Designing a minibinder against a Capnocytophaga nitroreductase family protein

The starting design was an 82-residue minibinder that lay against its target, a nitroreductase family protein from Capnocytophaga, mainly along its second helix. All structures and outcomes described here were computed, and none was measured.

Target sequence: MQTLRDIITSRKSVFPPQYSGQPIPEEVLQEIITAANYAPNHKRTQPWRIKVHKGDEKERLGEELVRLYKKNVPAEQFSERKMNEIAQKAALSDVVLTINIHFSGKVPEWEEIAATAMAVQNMYLTCTAHGVGCYWGTPGFMFQLKDFLQLEDSEQCYGLFFMGMKE

Starting binder sequence: QNLGIFELSNEELKKVLEAAYELAKKRFPKGSQQALKAEYFYNVAIEALDDPGERDEFREMVLQFFIQEGEEFYEEAKRAAQ

This is the structural model for those sequences.
């Protein structure tokens, strides 16, 4: 029987090239996303806004990440290999979540970020319990995903949570 | 079994990964996990192998890839790299 200690102590980032390509069962995916909702959050603001990208939506997200890389990296720092890496992370993942934060104004912004990080940690632990690899990436251009994700004015993207069944 | 991957120089491993990528394009369907992984490792090898903080983890991921695809695929890539 897997204990809470076993899950916490075995939790680690598992990167997309380590994913098997097997689909994450839908019930497991829903359990992972639901786990976020149990994070403590001051004044019950529930600041996390998690969007799910799979199939064609995941591919369009990968294309947007490449577009943003090209847009933001100065020519002298551009790396075709880095650009391809960004594309491959999305392609190798079964599901990518975007981790978005709603800033309600009811609490200081650092509290909304902290609550969202605790929500993401709950997702990490749930992934671990189900043999799902996961990795939270925070590229420097993540705030520019706002229009692509159709976020509200009070929302910002704080990264991507890549997921895939482990080998 | 580490297939001798940690004994290869960075330059030797880069050549093996290039050969594996070319072989994977012929052997595996486009868009398959195997083709994507071979492409991934080739694309990032130069940066990962030159970074002391990342190179051992990168080599471990490459080892697991070749273990999963089989020793014969690895040996074929090594021969093609020479």
């Amino acid at each position: 029987m897997q204990t809470l200690r076993d899950i916490i102590t075995s939790r680690k980032s598992v990167f997309p090239p380590q994913y098997s390509g097997q689909p994450i069962p839908e019930e497991v995916l829903q359990e992972i996303i639901t786990a976020a909702n149990y994070a403590p959050n001051h004044k019950r603001t529930q600041p996390w806004r998690i969007k799910v990208h799979k199939g064609d939506e995941k591919e369009r997200l990968g294309e947007e990440l490449v577009r943003l890389y090209k847009k933001n990296v100065p020519a002298e720092q551009f790396s075709e290999r880095k650009m391809n890496e960004i594309a491959q992370k999305a392609a190798l993942s079964d599901v990518v979540l975007t981790i978005n934060i709603h800033f309600s104004g009811k609490v200081p912004e650092w509290e909304e970020i902290a609550a969202t990080a605790m929500a993401v940690q709950n997702m990490y632990l749930t992934c671990t319990a189900h043999g799902v690899g996961c990795y939270w990436g925070t590229p420097g251009f993540m705030f520019q995903l706002k229009d692509f994700l159709q976020l509200e004015d009070s929302e910002q993207c704080y990264g991507l949570f890549f997921m895939g069944m482990k080998e | 079994q580490n297939l001798g991957i940690f004994e290869l120089s960075n330059e030797e491993l880069k050549k093996v990964l290039e050969a594996a990528y070319e072989l994977a394009k012929k052997r595996f369907p486009k868009g398959s996990q195997q083709a994507l992984k071979a492409e991934y490792f080739y694309n990032v090898a130069i940066e990962a192998l030159d970074d002391p903080g990342e190179r051992d983890e990168f080599r471990e991921m490459v080892l697991q890839f070749f273990i999963q695809e089989g020793e014969e695929f690895y040996e074929e890539a090594k021969r093609a790299a020479q």

In the middle of the interface, binder Y40 rested against target P17, E85, Q88 and L92. To one side, binder Q33 and K37 hydrogen-bonded to the backbone of the target loop at Y19, and binder L36 leaned on target A91 and L92. To the other, binder N43, V44, I46 and E47 faced a polar target stretch from S79 to E85. From the binder's third helix, M61 reached target Q18 and Q68 reached target E167. Every replacement below was made in the binder.

With N43Y+I46S, predicted recognition of the target continued essentially unaltered. The tyrosine lay against target N84 as the asparagine had, while the short serine only grazed target R81, where isoleucine had packed. The larger ring found no new partner, and the starting design remained the best design so far.

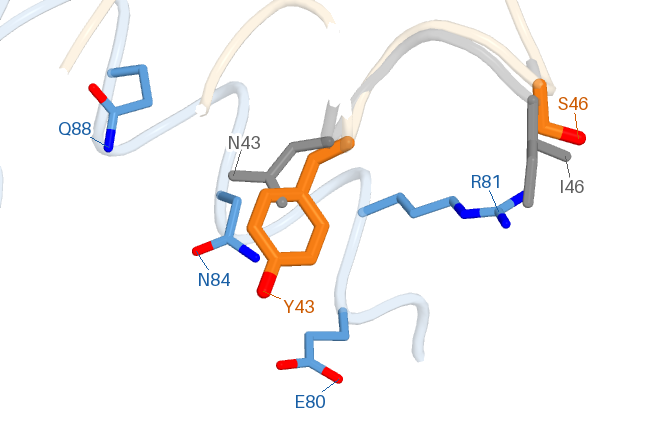
N43Y+I46S beside target E80, R81, N84 and Q88, with old side chains gray, new ones orange and target residues blue. Here and below, any dashes link polar atoms that lie close in one sampled model; a bond that most other predictions lack is treated as absent in the text.

Carrying I46E+Q68R, the modelled complex appeared far more stable than the starting one. Binder R68 formed a salt bridge with target E167 where glutamine had made a hydrogen bond, while E46 gave up the isoleucine's contact with target R81. Binder Y40 and Y42 also gained hydrogen bonds to target Q88 and R81, respectively. The new charge pair was a plausible contributor, though neither replacement was tested alone. This candidate became the best design so far.

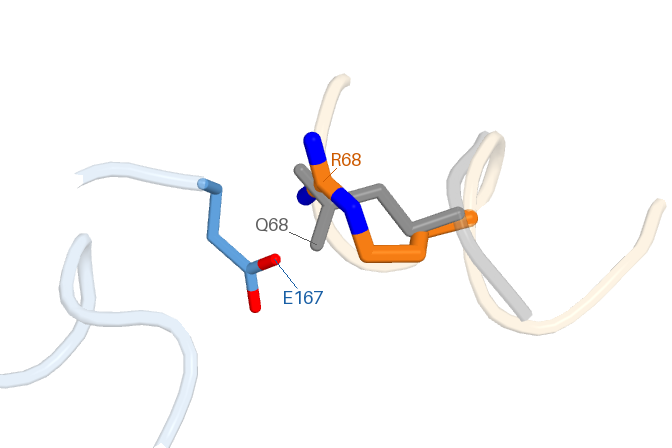
Q68R beside target E167.

For the Y40H+E57W variant, predicted affinity fell sharply relative to the best design so far, and the binder could not be placed reliably. Binder Y40 had bridged target P17 and the helix bearing Q88, whereas E57 had only brushed target F15. A smaller, more polar histidine may have filled the central site poorly, or tryptophan may have crowded the edge.

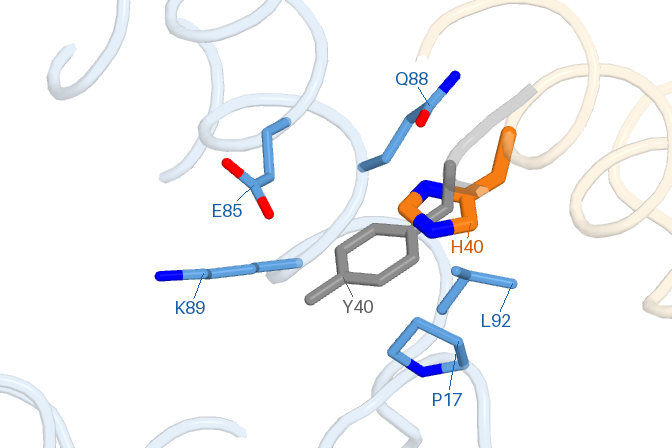
Y40H among target P17, E85, Q88, K89 and L92.

When Q33D+R68V was made, predicted recognition deteriorated severely, leaving no trustworthy bound arrangement. Valine could not reproduce the arginine's salt bridge with target E167. Aspartate is shorter than glutamine and lacks its side-chain hydrogen-bond donor, so it probably suited the backbone at target Y19 less well. Either loss could have mattered.

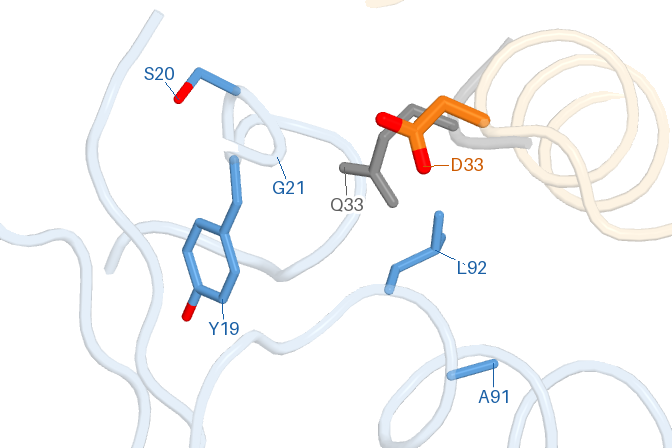
Q33D near target Y19, S20, G21, A91 and L92.

With N43E+E57I, the computed complex appeared far less stable than that of the best design so far, and its geometry was uncertain. Binder N43 had by then been touching target R81 and hydrogen-bonding to target Q88. A longer, acidic side chain may have been unwelcome so near target E85, although the isoleucine at binder position 57 could have shared the blame.

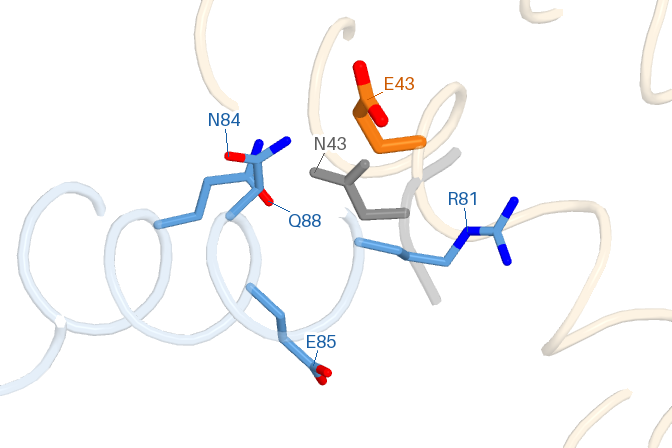
N43E near target R81, N84, E85 and Q88.

For Q33R+E39Q, predicted affinity fell. Binder R33 kept the glutamine's hydrogen bond to the backbone of target Y19 and added others at target S20 and L92, while Q39 held target Q88 as glutamate had. However, binder L36 lost its packing against target A91, and Y40 its packing against target L92. The added polar contacts may have come at the expense of a more valuable hydrophobic fit.

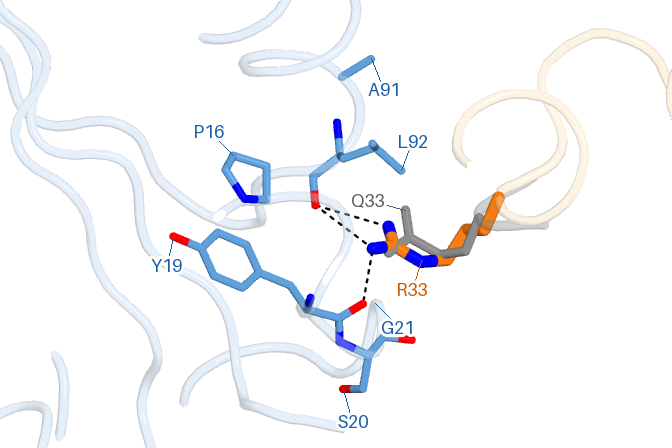
Q33R with target P16, Y19, S20, G21, A91 and L92.

Once L36Y+N43W was introduced, modelled recognition deteriorated greatly, and no dependable placement emerged. Binder L36 had fitted against target A91 and L92, and N43 had sat between target R81 and Q88. Both replacements put bulky rings on the contact face, which may have kept the helix from seating.

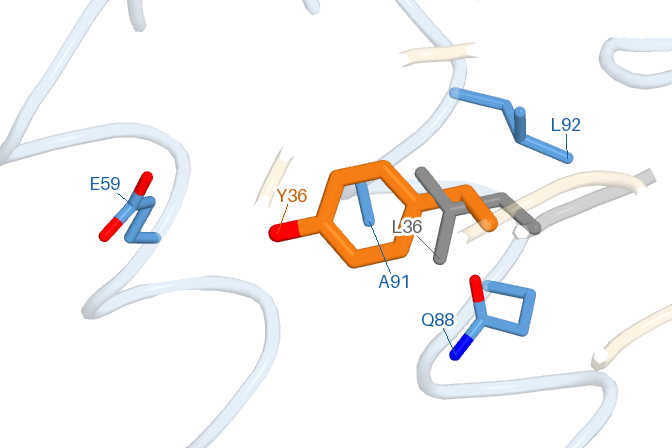
L36Y near target E59, Q88, A91 and L92.

Carrying E39Y+F41Y, the predicted complex appeared less stable than that of the best design so far. Binder Y39 hydrogen-bonded to target N84 where glutamate had bonded to target Q88, and Y41 met target P17 just as phenylalanine had. Other hydrogen bonds formed nearby, but binder K37 lost its packing against target P17 and L92, and Y40 lost its backbone hydrogen bond with target Q88. Disturbing these central contacts probably outweighed the gains.

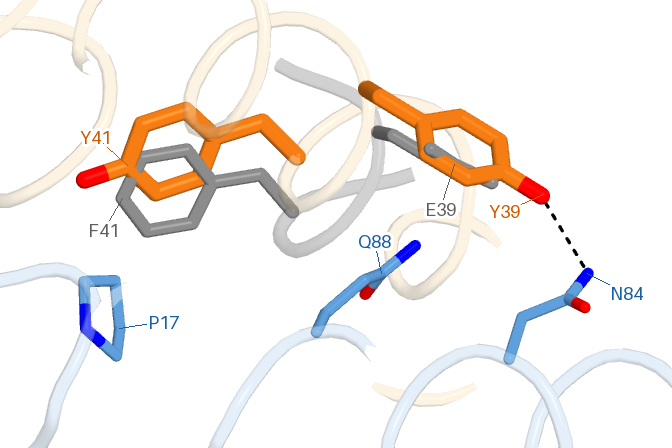
E39Y+F41Y with target P17, N84 and Q88.

For the Y42I+E57V variant, computed affinity fell steeply. Binder Y42 had both packed against target R81 and hydrogen-bonded to it through the side chain, whereas isoleucine retained only a backbone hydrogen bond. Valine at binder position 57 lost a marginal contact with target F15. Since tyrosine offers arginine both a flat ring and a hydroxyl, its removal seemed the likelier cause, but this was not isolated.

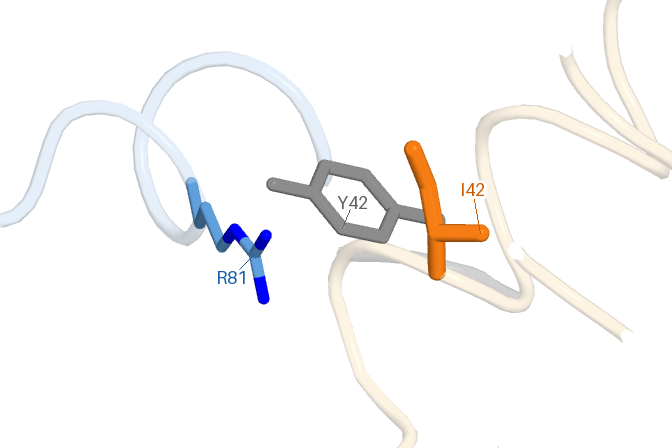
Y42I beside target R81.

With N2S+E39A, predicted recognition continued much as before. Binder position 2, in a loop, had no lasting target contact in either form. Alanine at binder position 39 gave up the hydrogen bond and most of the contact with target Q88, suggesting that these were dispensable. The I46E+Q68R candidate remained the best design so far.

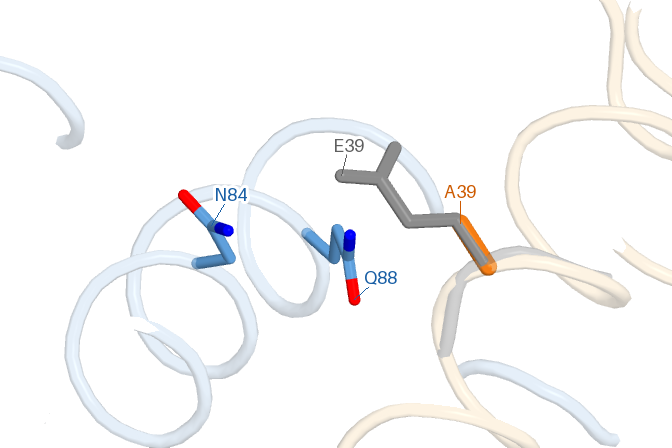
E39A near target N84 and Q88.

Carrying K14E+E39A, the modelled complex appeared more stable than that of the best design so far. Binder A39 again only skimmed target Q88, and position 14, on the first helix, made no steady contact before or after. Binder E46, however, gained a salt bridge with target R81. Because E39A had seemed neutral alongside N2S, the comparison pointed toward K14E, perhaps through a more negative surface facing that arginine. Both replacements were carried forward.

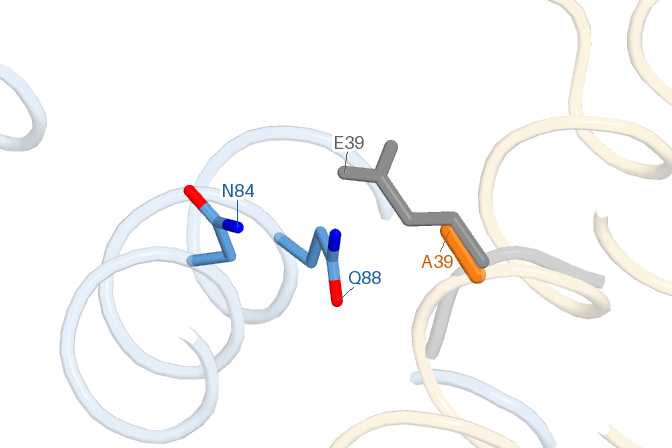
E39A alongside target N84 and Q88.

For K37A+E46R, predicted affinity fell sharply, and the binder's position became unreliable. Binder K37 had hydrogen-bonded to the backbone of target P17 and Y19 and paired with target E167, none of which an alanine side chain can do. Arginine at binder position 46 put a positive charge where an acid had paired with target R81. Each change offered a plausible reason for the loss.

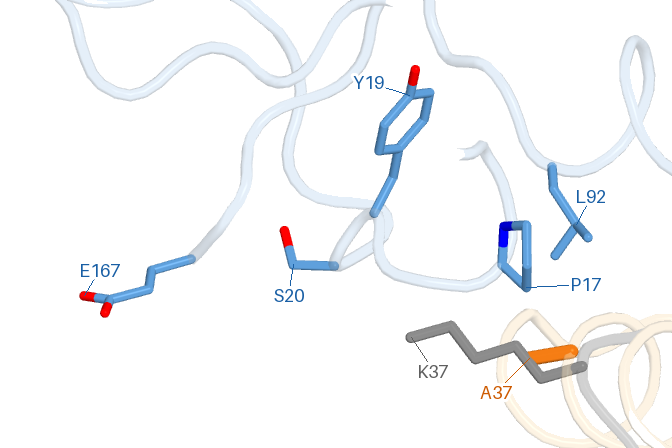
K37A among target P17, Y19, S20, L92 and E167.

When A39E+Q64R was made, computed recognition deteriorated greatly. The restored glutamate regained its hydrogen bond to target Q88, but binder Y40 and N43 lost theirs to the same residue. Binder R64, like the glutamine before it, found no steady partner. Glutamate at position 39 had been tolerated earlier, which cast suspicion on the arginine or the combination, though the contacts did not fully explain so large a drop.

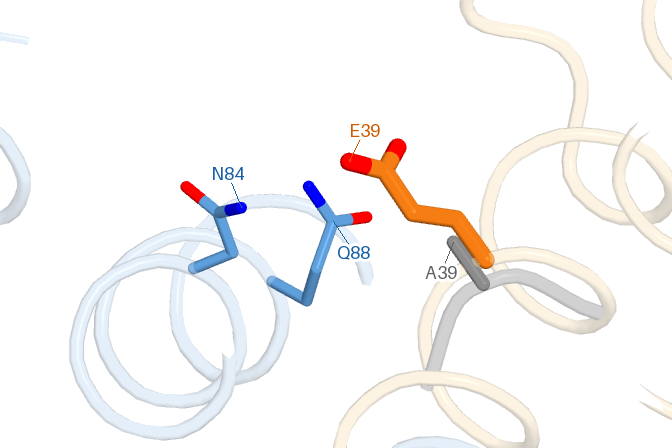
A39E near target N84 and Q88.

With V44A+Q64E, the predicted complex appeared far more stable than that of the best design so far. Binder A44 still packed against target E85, with less bulk than valine, and E64 made a new hydrogen bond to target Q18. Binder E14 took over the salt bridge with target R81 from binder E46, and Q33 gained packing and a backbone hydrogen bond at target L92. These shifts suggested that the binder had reseated, though the credit could not be divided between the replacements. This candidate became the best design so far.

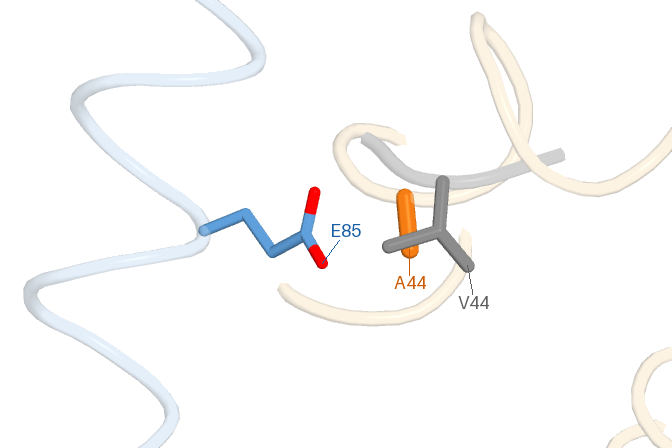
V44A beside target E85.

For the N43Q+E46K variant, expected affinity fell a long way, with no credible bound structure. Binder N43 had fitted against target R81 and E85 while hydrogen-bonding to target Q88, and E46 had bonded to target S79 and touched R81. Glutamine's extra methylene may have misplaced the amide, and lysine may have been repelled by the target arginine.

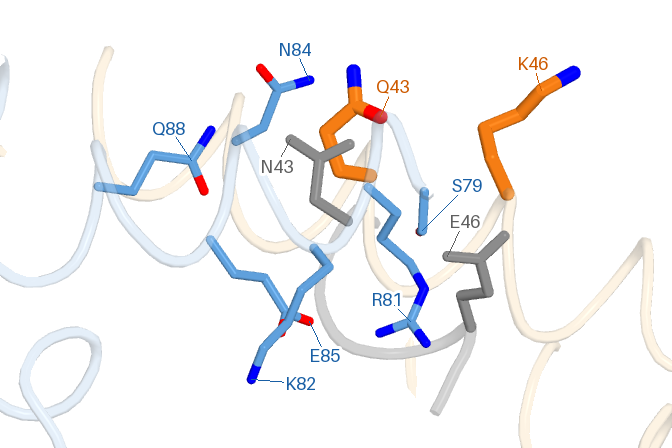
N43Q+E46K with target S79, R81, K82, N84, E85 and Q88.

After E47D+M61D, predicted recognition deteriorated. The shorter binder D47 lost the glutamate's salt bridge with target K82 yet stayed near the like charge of target E85. Binder D61 hydrogen-bonded to target Q18 but gave up the methionine's packing against target F15 and P17. Reach seemed to matter at the first site and a nonpolar surface at the second.

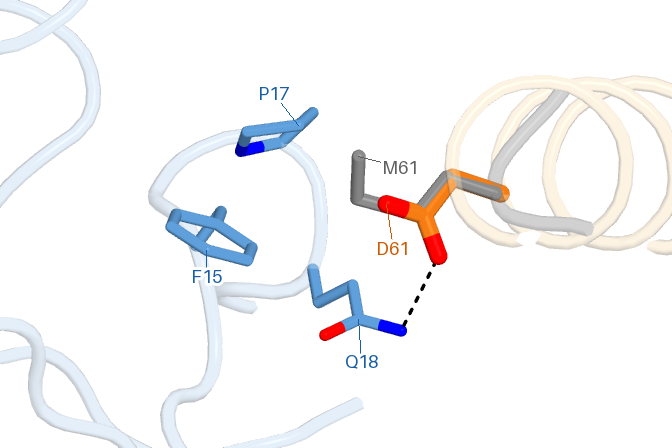
M61D near target F15, P17 and Q18.

Carrying E14Y+Y40F, the computed complex appeared far less stable than that of the best design so far. Binder F40 kept the tyrosine's contacts. Binder Y14 still touched and hydrogen-bonded to target R81, but the salt bridge was gone, and binder E46 lost its hold on target S79 and R81. That pattern implicated the missing charge at position 14, without excluding a role for the hydroxyl of Y40.

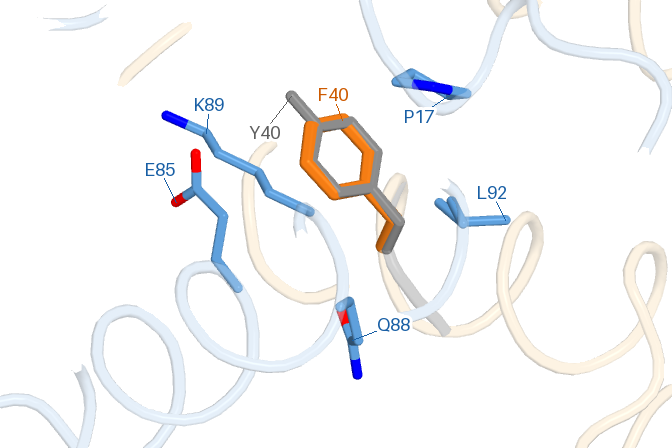
Y40F among target P17, E85, Q88, K89 and L92.

For Q33L+E57D, predicted affinity fell relative to the best design so far. Leucine could not make the glutamine's hydrogen bonds to the backbone of target Y19 and L92 and only brushed that surface. The shorter binder D57 no longer reached target F15, against which glutamate had by then been packing. Both losses probably counted, and neither replacement was kept.

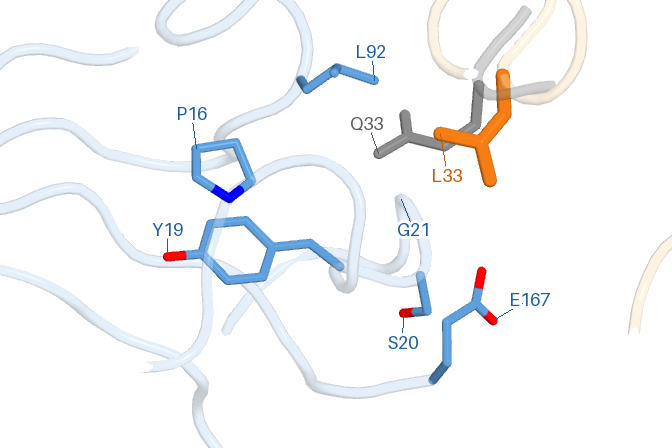
Q33L with target P16, Y19, S20, G21, L92 and E167.

The best design overall was the candidate that added V44A+Q64E, differing from the start by K14E+E39A+V44A+I46E+Q64E+Q68R. It was predicted to bind far better than the starting design, and its interface was modelled with confidence.

Final binder sequence: QNLGIFELSNEELEKVLEAAYELAKKRFPKGSQQALKAAYFYNAAEEALDDPGERDEFREMVLEFFIREGEEFYEEAKRAAQ

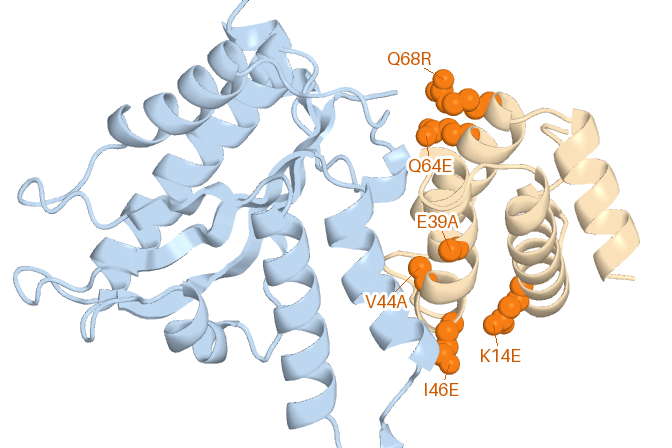
The whole final complex, with the target pale blue, the binder pale orange and side chains that differ from the start as orange spheres.

Taken together, the predictions favored a helix with a snug hydrophobic centre and polar anchors on either side, although the paired replacements left most individual preferences as inferences. The centre was binder Y40, spanning target P17 and the helix from E85 to L92, supported by binder L36 and F41, with small residues accommodated at positions 39 and 44. Binder Q33 and K37 supplied hydrogen-bond donors for the target backbone around Y19.

Around target R81 and K82, the predictions favored glutamates at binder positions 14, 46 and 47, with tyrosine at 42 and a compact asparagine at 43. On the third helix they favored binder E57 and M61 against target F15, E64 toward target Q18, and R68 opposite target E167. They disfavored candidates that put positive charge at binder positions 46 or 64, crowded 36 and 43 together with large rings, shortened the anchoring side chains, or gained hydrogen bonds at the cost of central packing.